User: The target is a metal-sensitive transcriptional regulator from a Chloroflexota bacterium.

Target sequence: MAAMDRDKALRDRLRRLEGQIGGTVRMLDDARPCEDILTQLMAARSAIDRAAGELVNNHIDDCLARLPAEDARATVSRAIKMLGKIS

Starting binder: MSEEIKKEIIEALAYNFKLGSKLFQIFAFLNKGQVLSEEGIELLKTLVKIMESFLEQLKKLGAEEEIIKEFEEDLKEFKEYIKKKEEELKESQ

Structure prediction before any mutation:
Amino acid sequence: MAAMDRDKALRDRLRRLEGQIGGTVRMLDDARPCEDILTQLMAARSAIDRAAGELVNNHIDDCLARLPAEDARATVSRAIKMLGKIS
Amino acid sequence: MSEEIKKEIIEALAYNFKLGSKLFQIFAFLNKGQVLSEEGIELLKTLVKIMESFLEQLKKLGAEEEIIKEFEEDLKEFKEYIKKKEEELKESQ
Repeated sequence: MAAMDRDKALRDRLRRLEGQIGGTVRMLDDARPCEDILTQLMAARSAIDRAAGELVNNHIDDCLARLPAEDARATVSRAIKMLGKIS
Repeated sequence: MSEEIKKEIIEALAYNFKLGSKLFQIFAFLNKGQVLSEEGIELLKTLVKIMESFLEQLKKLGAEEEIIKEFEEDLKEFKEYIKKKEEELKESQ
């Protein structure tokens, strides 16, 4: 039942992303070049995509340990399907 | 900025918001039935702040009201989920 801090890297990634997006809000207020705004938004997209993959990977072993075998398989399969829809 | 580029920025923001929403849902699904740690709750709060920033930018750029309302309702649901999980954690301590 006890989980290591399996989501530390994901959490750190999201905190960095939050800080970066604050800068994008200011870029809109300051009429910064659109290329800069789009570049930051594409970086944010990539960060969220990687975060979703990290999330599923970090939780596979936990699902296998917590759930009956058929429920674990269904949970992982559904999470992988959701991950594909994100990217 | 040109209207074409503005439309591209709006589309990228909406896409990013939807990705954040999906990430939230995957997290909630994978942790279904569990009391979340303080760290897990903070992760979700950070994600909500990210999504709120995308929504703020969408509003500034004049995105369609229907999209804004949809995203606001999503955020309301996610914030309610976080509150529920905070209470569950406090009751488990």

Model: All structures and binding changes discussed here come from computation, not measurement.

User: Is swapping the binder's Y to Q at position 15 a gain, a loss or neutral for binding?

Model: A predicted gain, and this variant becomes the current lead. In the binder's first helix, Y15 lies against target R45 and hydrogen bonds to the backbone of target I86. Q15 gives up that bond and forms one with R45. A slim, flexible polar chain may suit this spot beside an arginine better than a bulky ring.

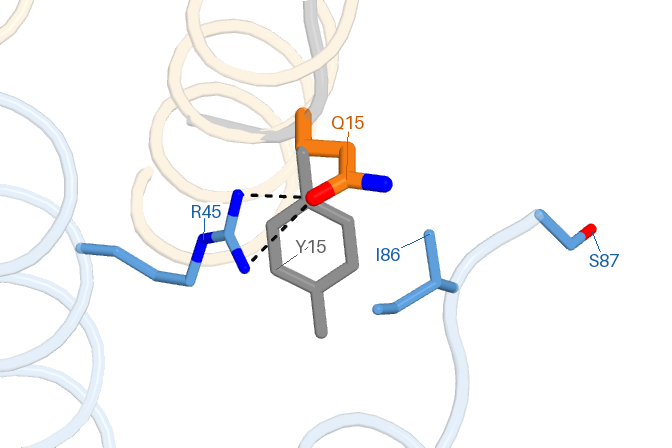
Y to Q at position 15 near target R45, I86 and S87, with the old side chain gray, the new one orange and target residues blue. Only one of the repeated predictions is pictured each time, with dashes for its possible hydrogen bonds; the text goes by what most predictions agree on, which may be fewer bonds.

User: Is E to K at position 39 an improvement or a regression over the current lead?

Model: A predicted regression. E39, in the second helix, rests on target M4, D7 and K8. K39 instead meets target R11, placing two positive charges together, and binder S37 loses its hydrogen bond to target D7. Repulsion probably contributes.

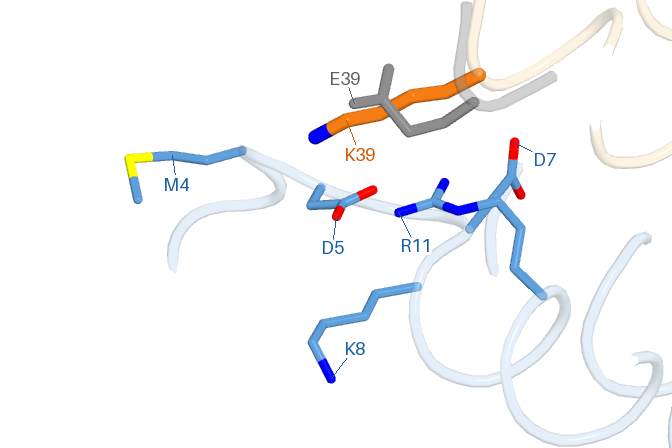
E to K at position 39, with target M4, D7, K8 and R11.

User: Does the binder hold on more tightly with F to I at position 54?

Model: Seemingly not; its predicted grip loosens. From the second helix, F54 reaches both I21 and I48 of the target, whereas I54 reaches only I21. Isoleucine is still hydrophobic, but it appears too short to span the two.

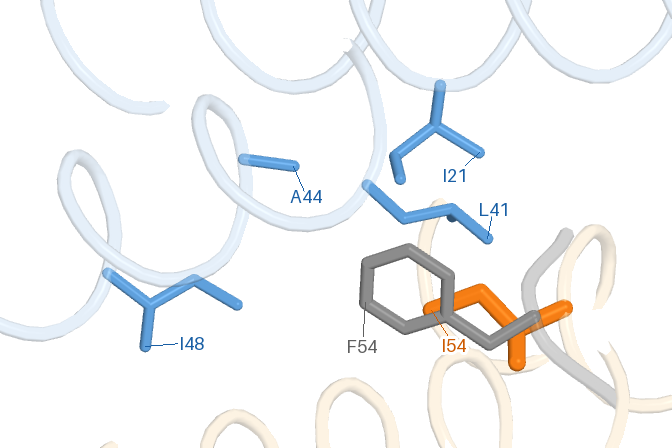
F to I at position 54, with target I21, L41, A44 and I48.

User: How does A to E at position 12, together with N to D at position 16, change affinity?

Model: It is predicted to lower it sharply, leaving no reliable bound structure. In the current lead's first helix, A12 sits against target L41, while N16 hydrogen bonds to that residue's backbone and touches target R45. Glutamate would put a charge against a leucine, and aspartate lacks asparagine's donor group. Either could be responsible.

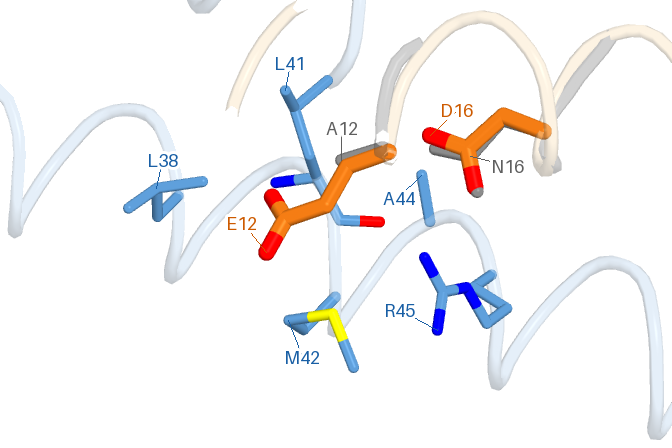
A to E at position 12 and N to D at position 16, overlaid on the current lead's pose near target L41 and R45.

User: Suppose we swap E to D at position 56. What happens to binding?

Model: Probably little change, by the prediction, so the current lead stands. E56, in the second helix, only grazes target V25, and the shorter D56 has no lasting contact. There seems to be little to lose here.

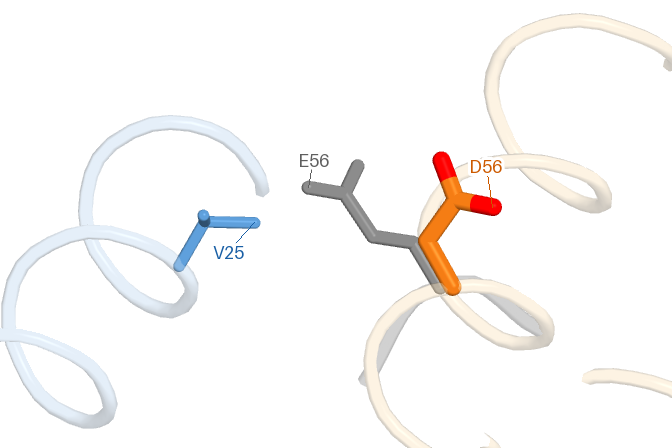
E to D at position 56, beside target V25.

User: Would you label K to R at position 49 a gain, a loss or neutral?

Model: Neutral in the prediction, and it is not kept. K49, in the second helix, lies against target E18. R49 keeps that contact and adds a salt bridge, but also approaches the positive R15 of the target. Attraction and repulsion may cancel.

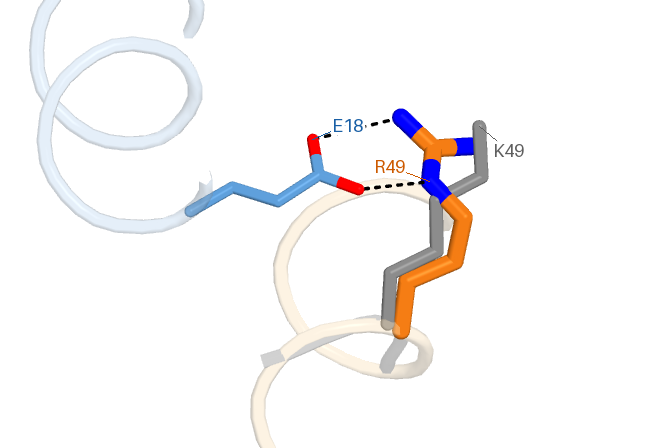
K to R at position 49, beside target E18.

User: Does N to E at position 16 improve on the current lead or fall behind it?

Model: It falls far behind in the prediction, with no convincing way to dock. This time position 16 changes alone. Glutamate is longer than asparagine and cannot donate a hydrogen bond to the backbone of target L41. That bond probably matters more than any attraction an acid offers target R45.

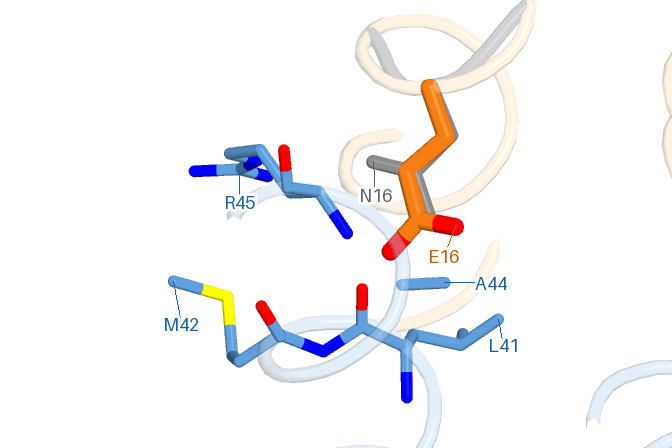
N to E at position 16, overlaid on the current lead's pose near target L41, A44 and R45.

User: Does G to A at position 40 give a tighter hold?

Model: Seemingly not; the modelled hold weakens greatly. Both residues merely brush target D7 from the second helix, so their own contacts don't explain it. Elsewhere, binder S37 loses its hydrogen bond to D7, and binder T46 leaves target E18. Perhaps the added methyl disturbs how this helix sits.

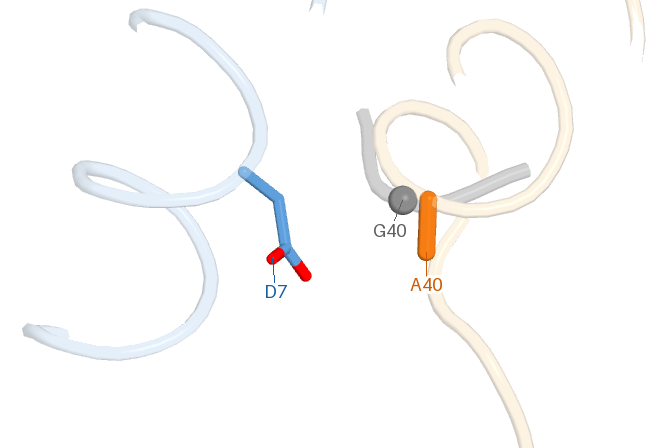
G to A at position 40, beside target D7.

User: What do E to Y at position 39 and S to W at position 53 do to affinity?

Model: Predicted affinity drops steeply. Y39 trades target M4 for R11 while staying on D7 and K8. Further along the second helix, S53 hardly meets target I21 and V25, whereas W53 presses on target E18, I21 and G22. Binder L23, F29 and K49 each lose a contact. The added bulk may push the partners out of register, though neither swap can be blamed alone.

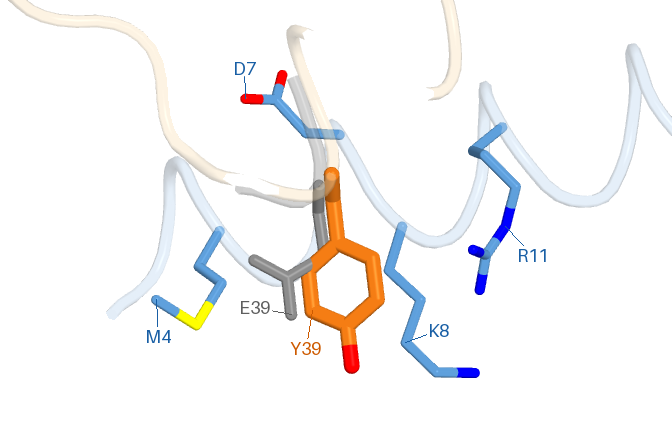
E to Y at position 39, with target M4, D7, K8 and R11.

User: If we introduce F to T at position 54, what becomes of binding?

Model: It would probably weaken severely, and no dependable complex is predicted. Threonine is small and partly polar, so it presumably cannot replace the ring that spans target I21 and I48. It fares worse than isoleucine, which at least offers a fully hydrophobic side chain.

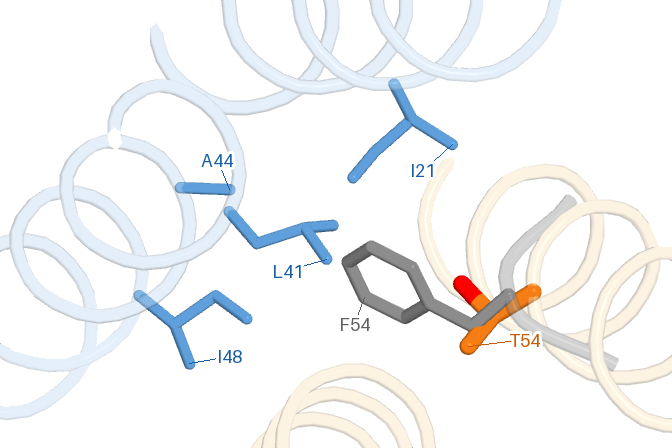
F to T at position 54, with target I21, L41, A44 and I48.

User: Gain, loss or neutral for T to A at position 46 plus F to E at position 54?

Model: A large predicted loss, again without a trustworthy bound structure. In the current lead, T46 of the second helix touches target L14, R15 and E18, and alanine would cover less of them. E54 would bring a charge between two target isoleucines. The earlier swaps make position 54 the likelier culprit, but position 46 may contribute.

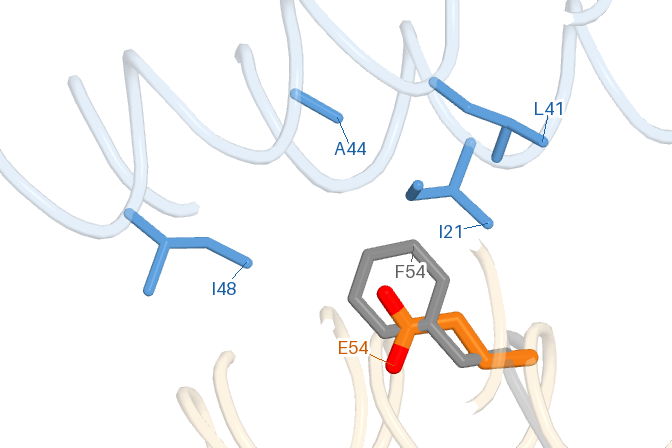
F to E at position 54, with target I21, L41, A44 and I48.

User: Is I to Y at position 5 with L to F at position 23 an improvement or a regression?

Model: A predicted improvement, so both first-helix swaps join Q15 in the current lead. Y5 touches target C34, as I5 does. F23 keeps the leucine's target partners, L14, A51, A52 and L55, and its ring may fill that hydrophobic hollow more fully. Binder E8 and I9 also gain contacts with target L38 and L28 respectively, while binder F27 and L61 each lose one. The credit belongs to the pair.

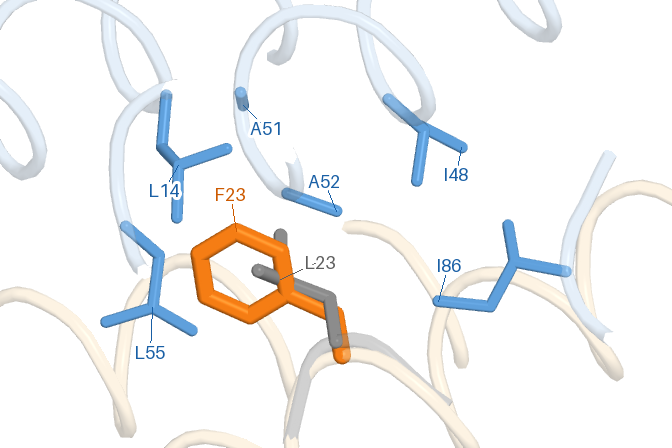
L to F at position 23, with target L14, A51, A52 and L55.

User: Does the binder grip more tightly with Q to R at position 57?

Model: Seemingly not; the computed grip is far looser. R57, in the second helix, keeps the glutamine's contacts with target V25 and L28 and adds a salt bridge to target D29. Binder I9 loses target I37, but the contacts don't account for so large a drop. A new salt bridge is no guarantee of a better design.

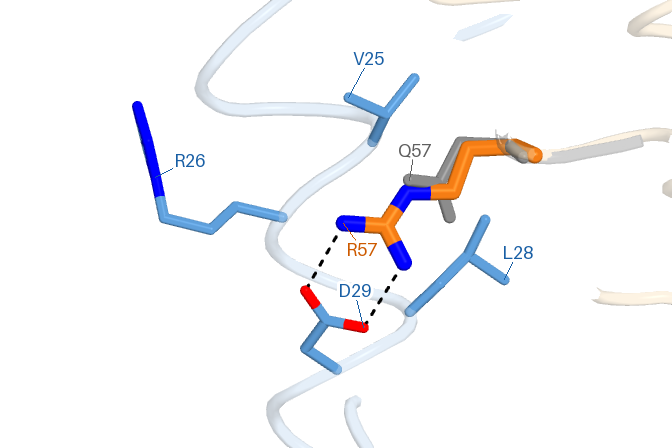
Q to R at position 57, with target V25, R26, L28 and D29.

User: How does affinity respond to Y to E at position 5 and I to L at position 26?

Model: The prediction lowers it. E5 still touches target C34. In the first helix, I26 meets target L55, M82 and L83, but L26 misses L83, and nearby binder F29, N31 and Q34 lose contacts too. Isoleucine's branching may fit better, although the new charge at position 5 could also count.

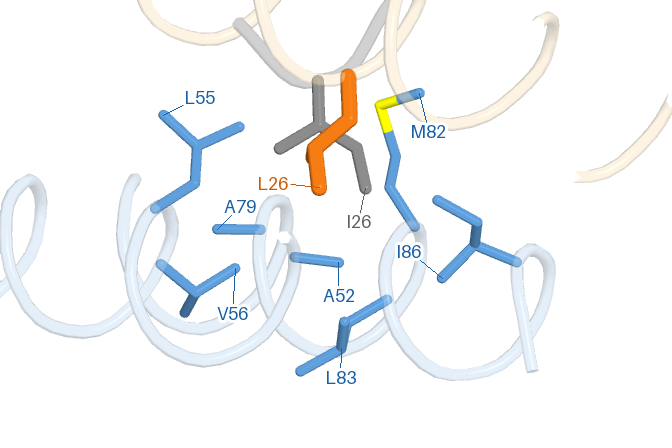
I to L at position 26, with target L55, M82 and L83.

User: Suppose the swaps are Y to D at position 5 and T to V at position 46. What happens?

Model: Predicted binding hardly moves, and neither is carried forward. D5 stays on target C34, and V46, similar in shape to threonine, keeps target L14, R15 and E18. Unless the effects cancel, position 5 is tolerant and position 46 needs no hydroxyl. That hints that positions 23 and 26 drive the outcomes of the earlier pairs involving position 5.

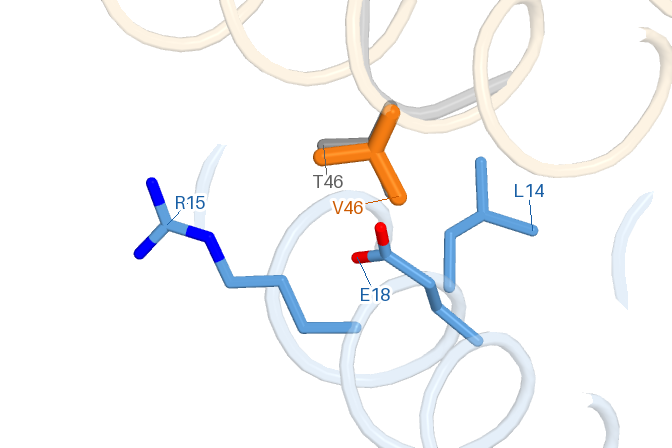
T to V at position 46, with target L14, R15 and E18.

User: How would you label L to A at position 19 with E to I at position 39?

Model: A predicted loss. From the first helix, L19 reaches target R45, I48 and I86, while A19 retains only I48. I39 keeps the glutamate's contacts and adds target R11, but has no charge to complement it. Binder I26, F29 and L30 also each lose a contact. Thinner packing and the missing acid could both matter.

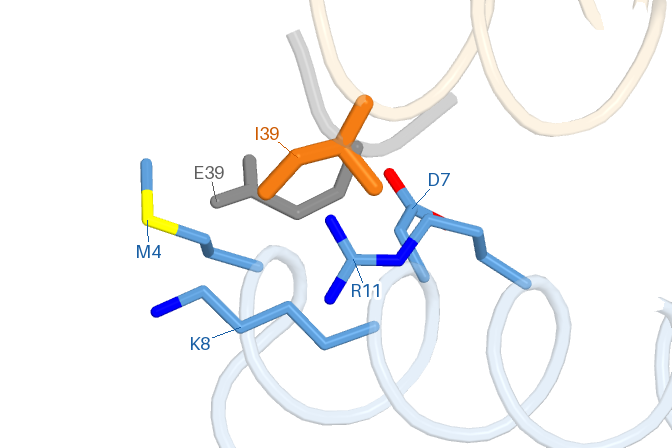
E to I at position 39, with target M4, D7, K8 and R11.

User: Is Q to K at position 15 better or worse than the current lead?

Model: Neither; it is predicted to perform on par, and Q15 stays. Both lie against target R45, and lysine's like charge carries no evident cost. Glutamine's hydrogen bond to R45, absent from the current lead's model, therefore looks dispensable, and a flexible polar chain may be enough.

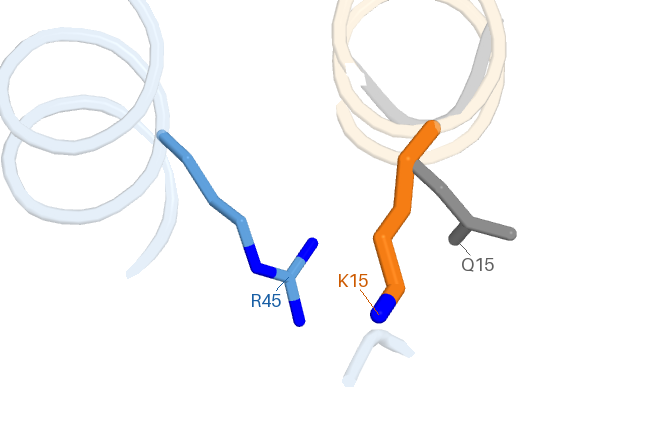
Q to K at position 15, beside target R45.

User: Does F to Q at position 23 make the binder hold on more tightly?

Model: Seemingly not; the predicted hold is much weaker. Q23 still touches target A51 and A52 but loses L14 and L55, and binder F29 and L30 give up target M82 and L55 respectively. A polar amide probably suits this hollow far less than leucine or phenylalanine.

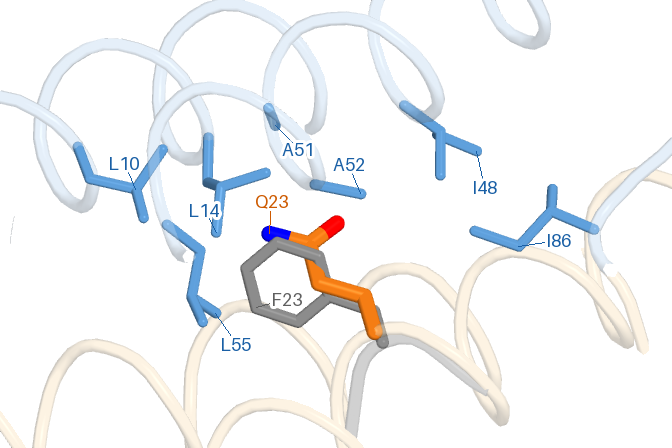
F to Q at position 23, with target L14, A51, A52 and L55.

User: Which design comes out best overall?

Model: The current lead, carrying Y to Q at position 15, I to Y at position 5 and L to F at position 23. It is predicted to bind far better than the starting design, with a confidently modelled interface.

Final binder: MSEEYKKEIIEALAQNFKLGSKFFQIFAFLNKGQVLSEEGIELLKTLVKIMESFLEQLKKLGAEEEIIKEFEEDLKEFKEYIKKKEEELKESQ

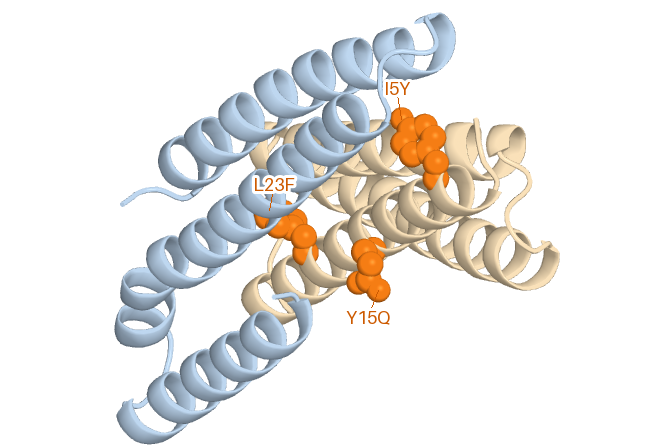
The final complex, with the target pale blue, the binder pale orange and side chains that differ from the start as orange spheres.

User: What does this target want from a binder?

Model: The predictions favor two helices with large hydrophobic side chains in key places: F23 against target L14, A51, A52 and L55, and F54 across target I21 and I48. Paired swaps suggest, less firmly, keeping L19 and I26. They also favor N16 for its bond to the backbone of target L41, a flexible polar residue at 15, E39 near target K8 and R11, G40 and Q57. Positions 5, 46, 49 and 56 appear to allow some variation.

They argue against shrinking position 54, polar residues at 23 or 54, an acid at 16, lysine at 39, alanine at 40 and arginine at 57. Hydrophobic fit appears to matter more here than extra salt bridges.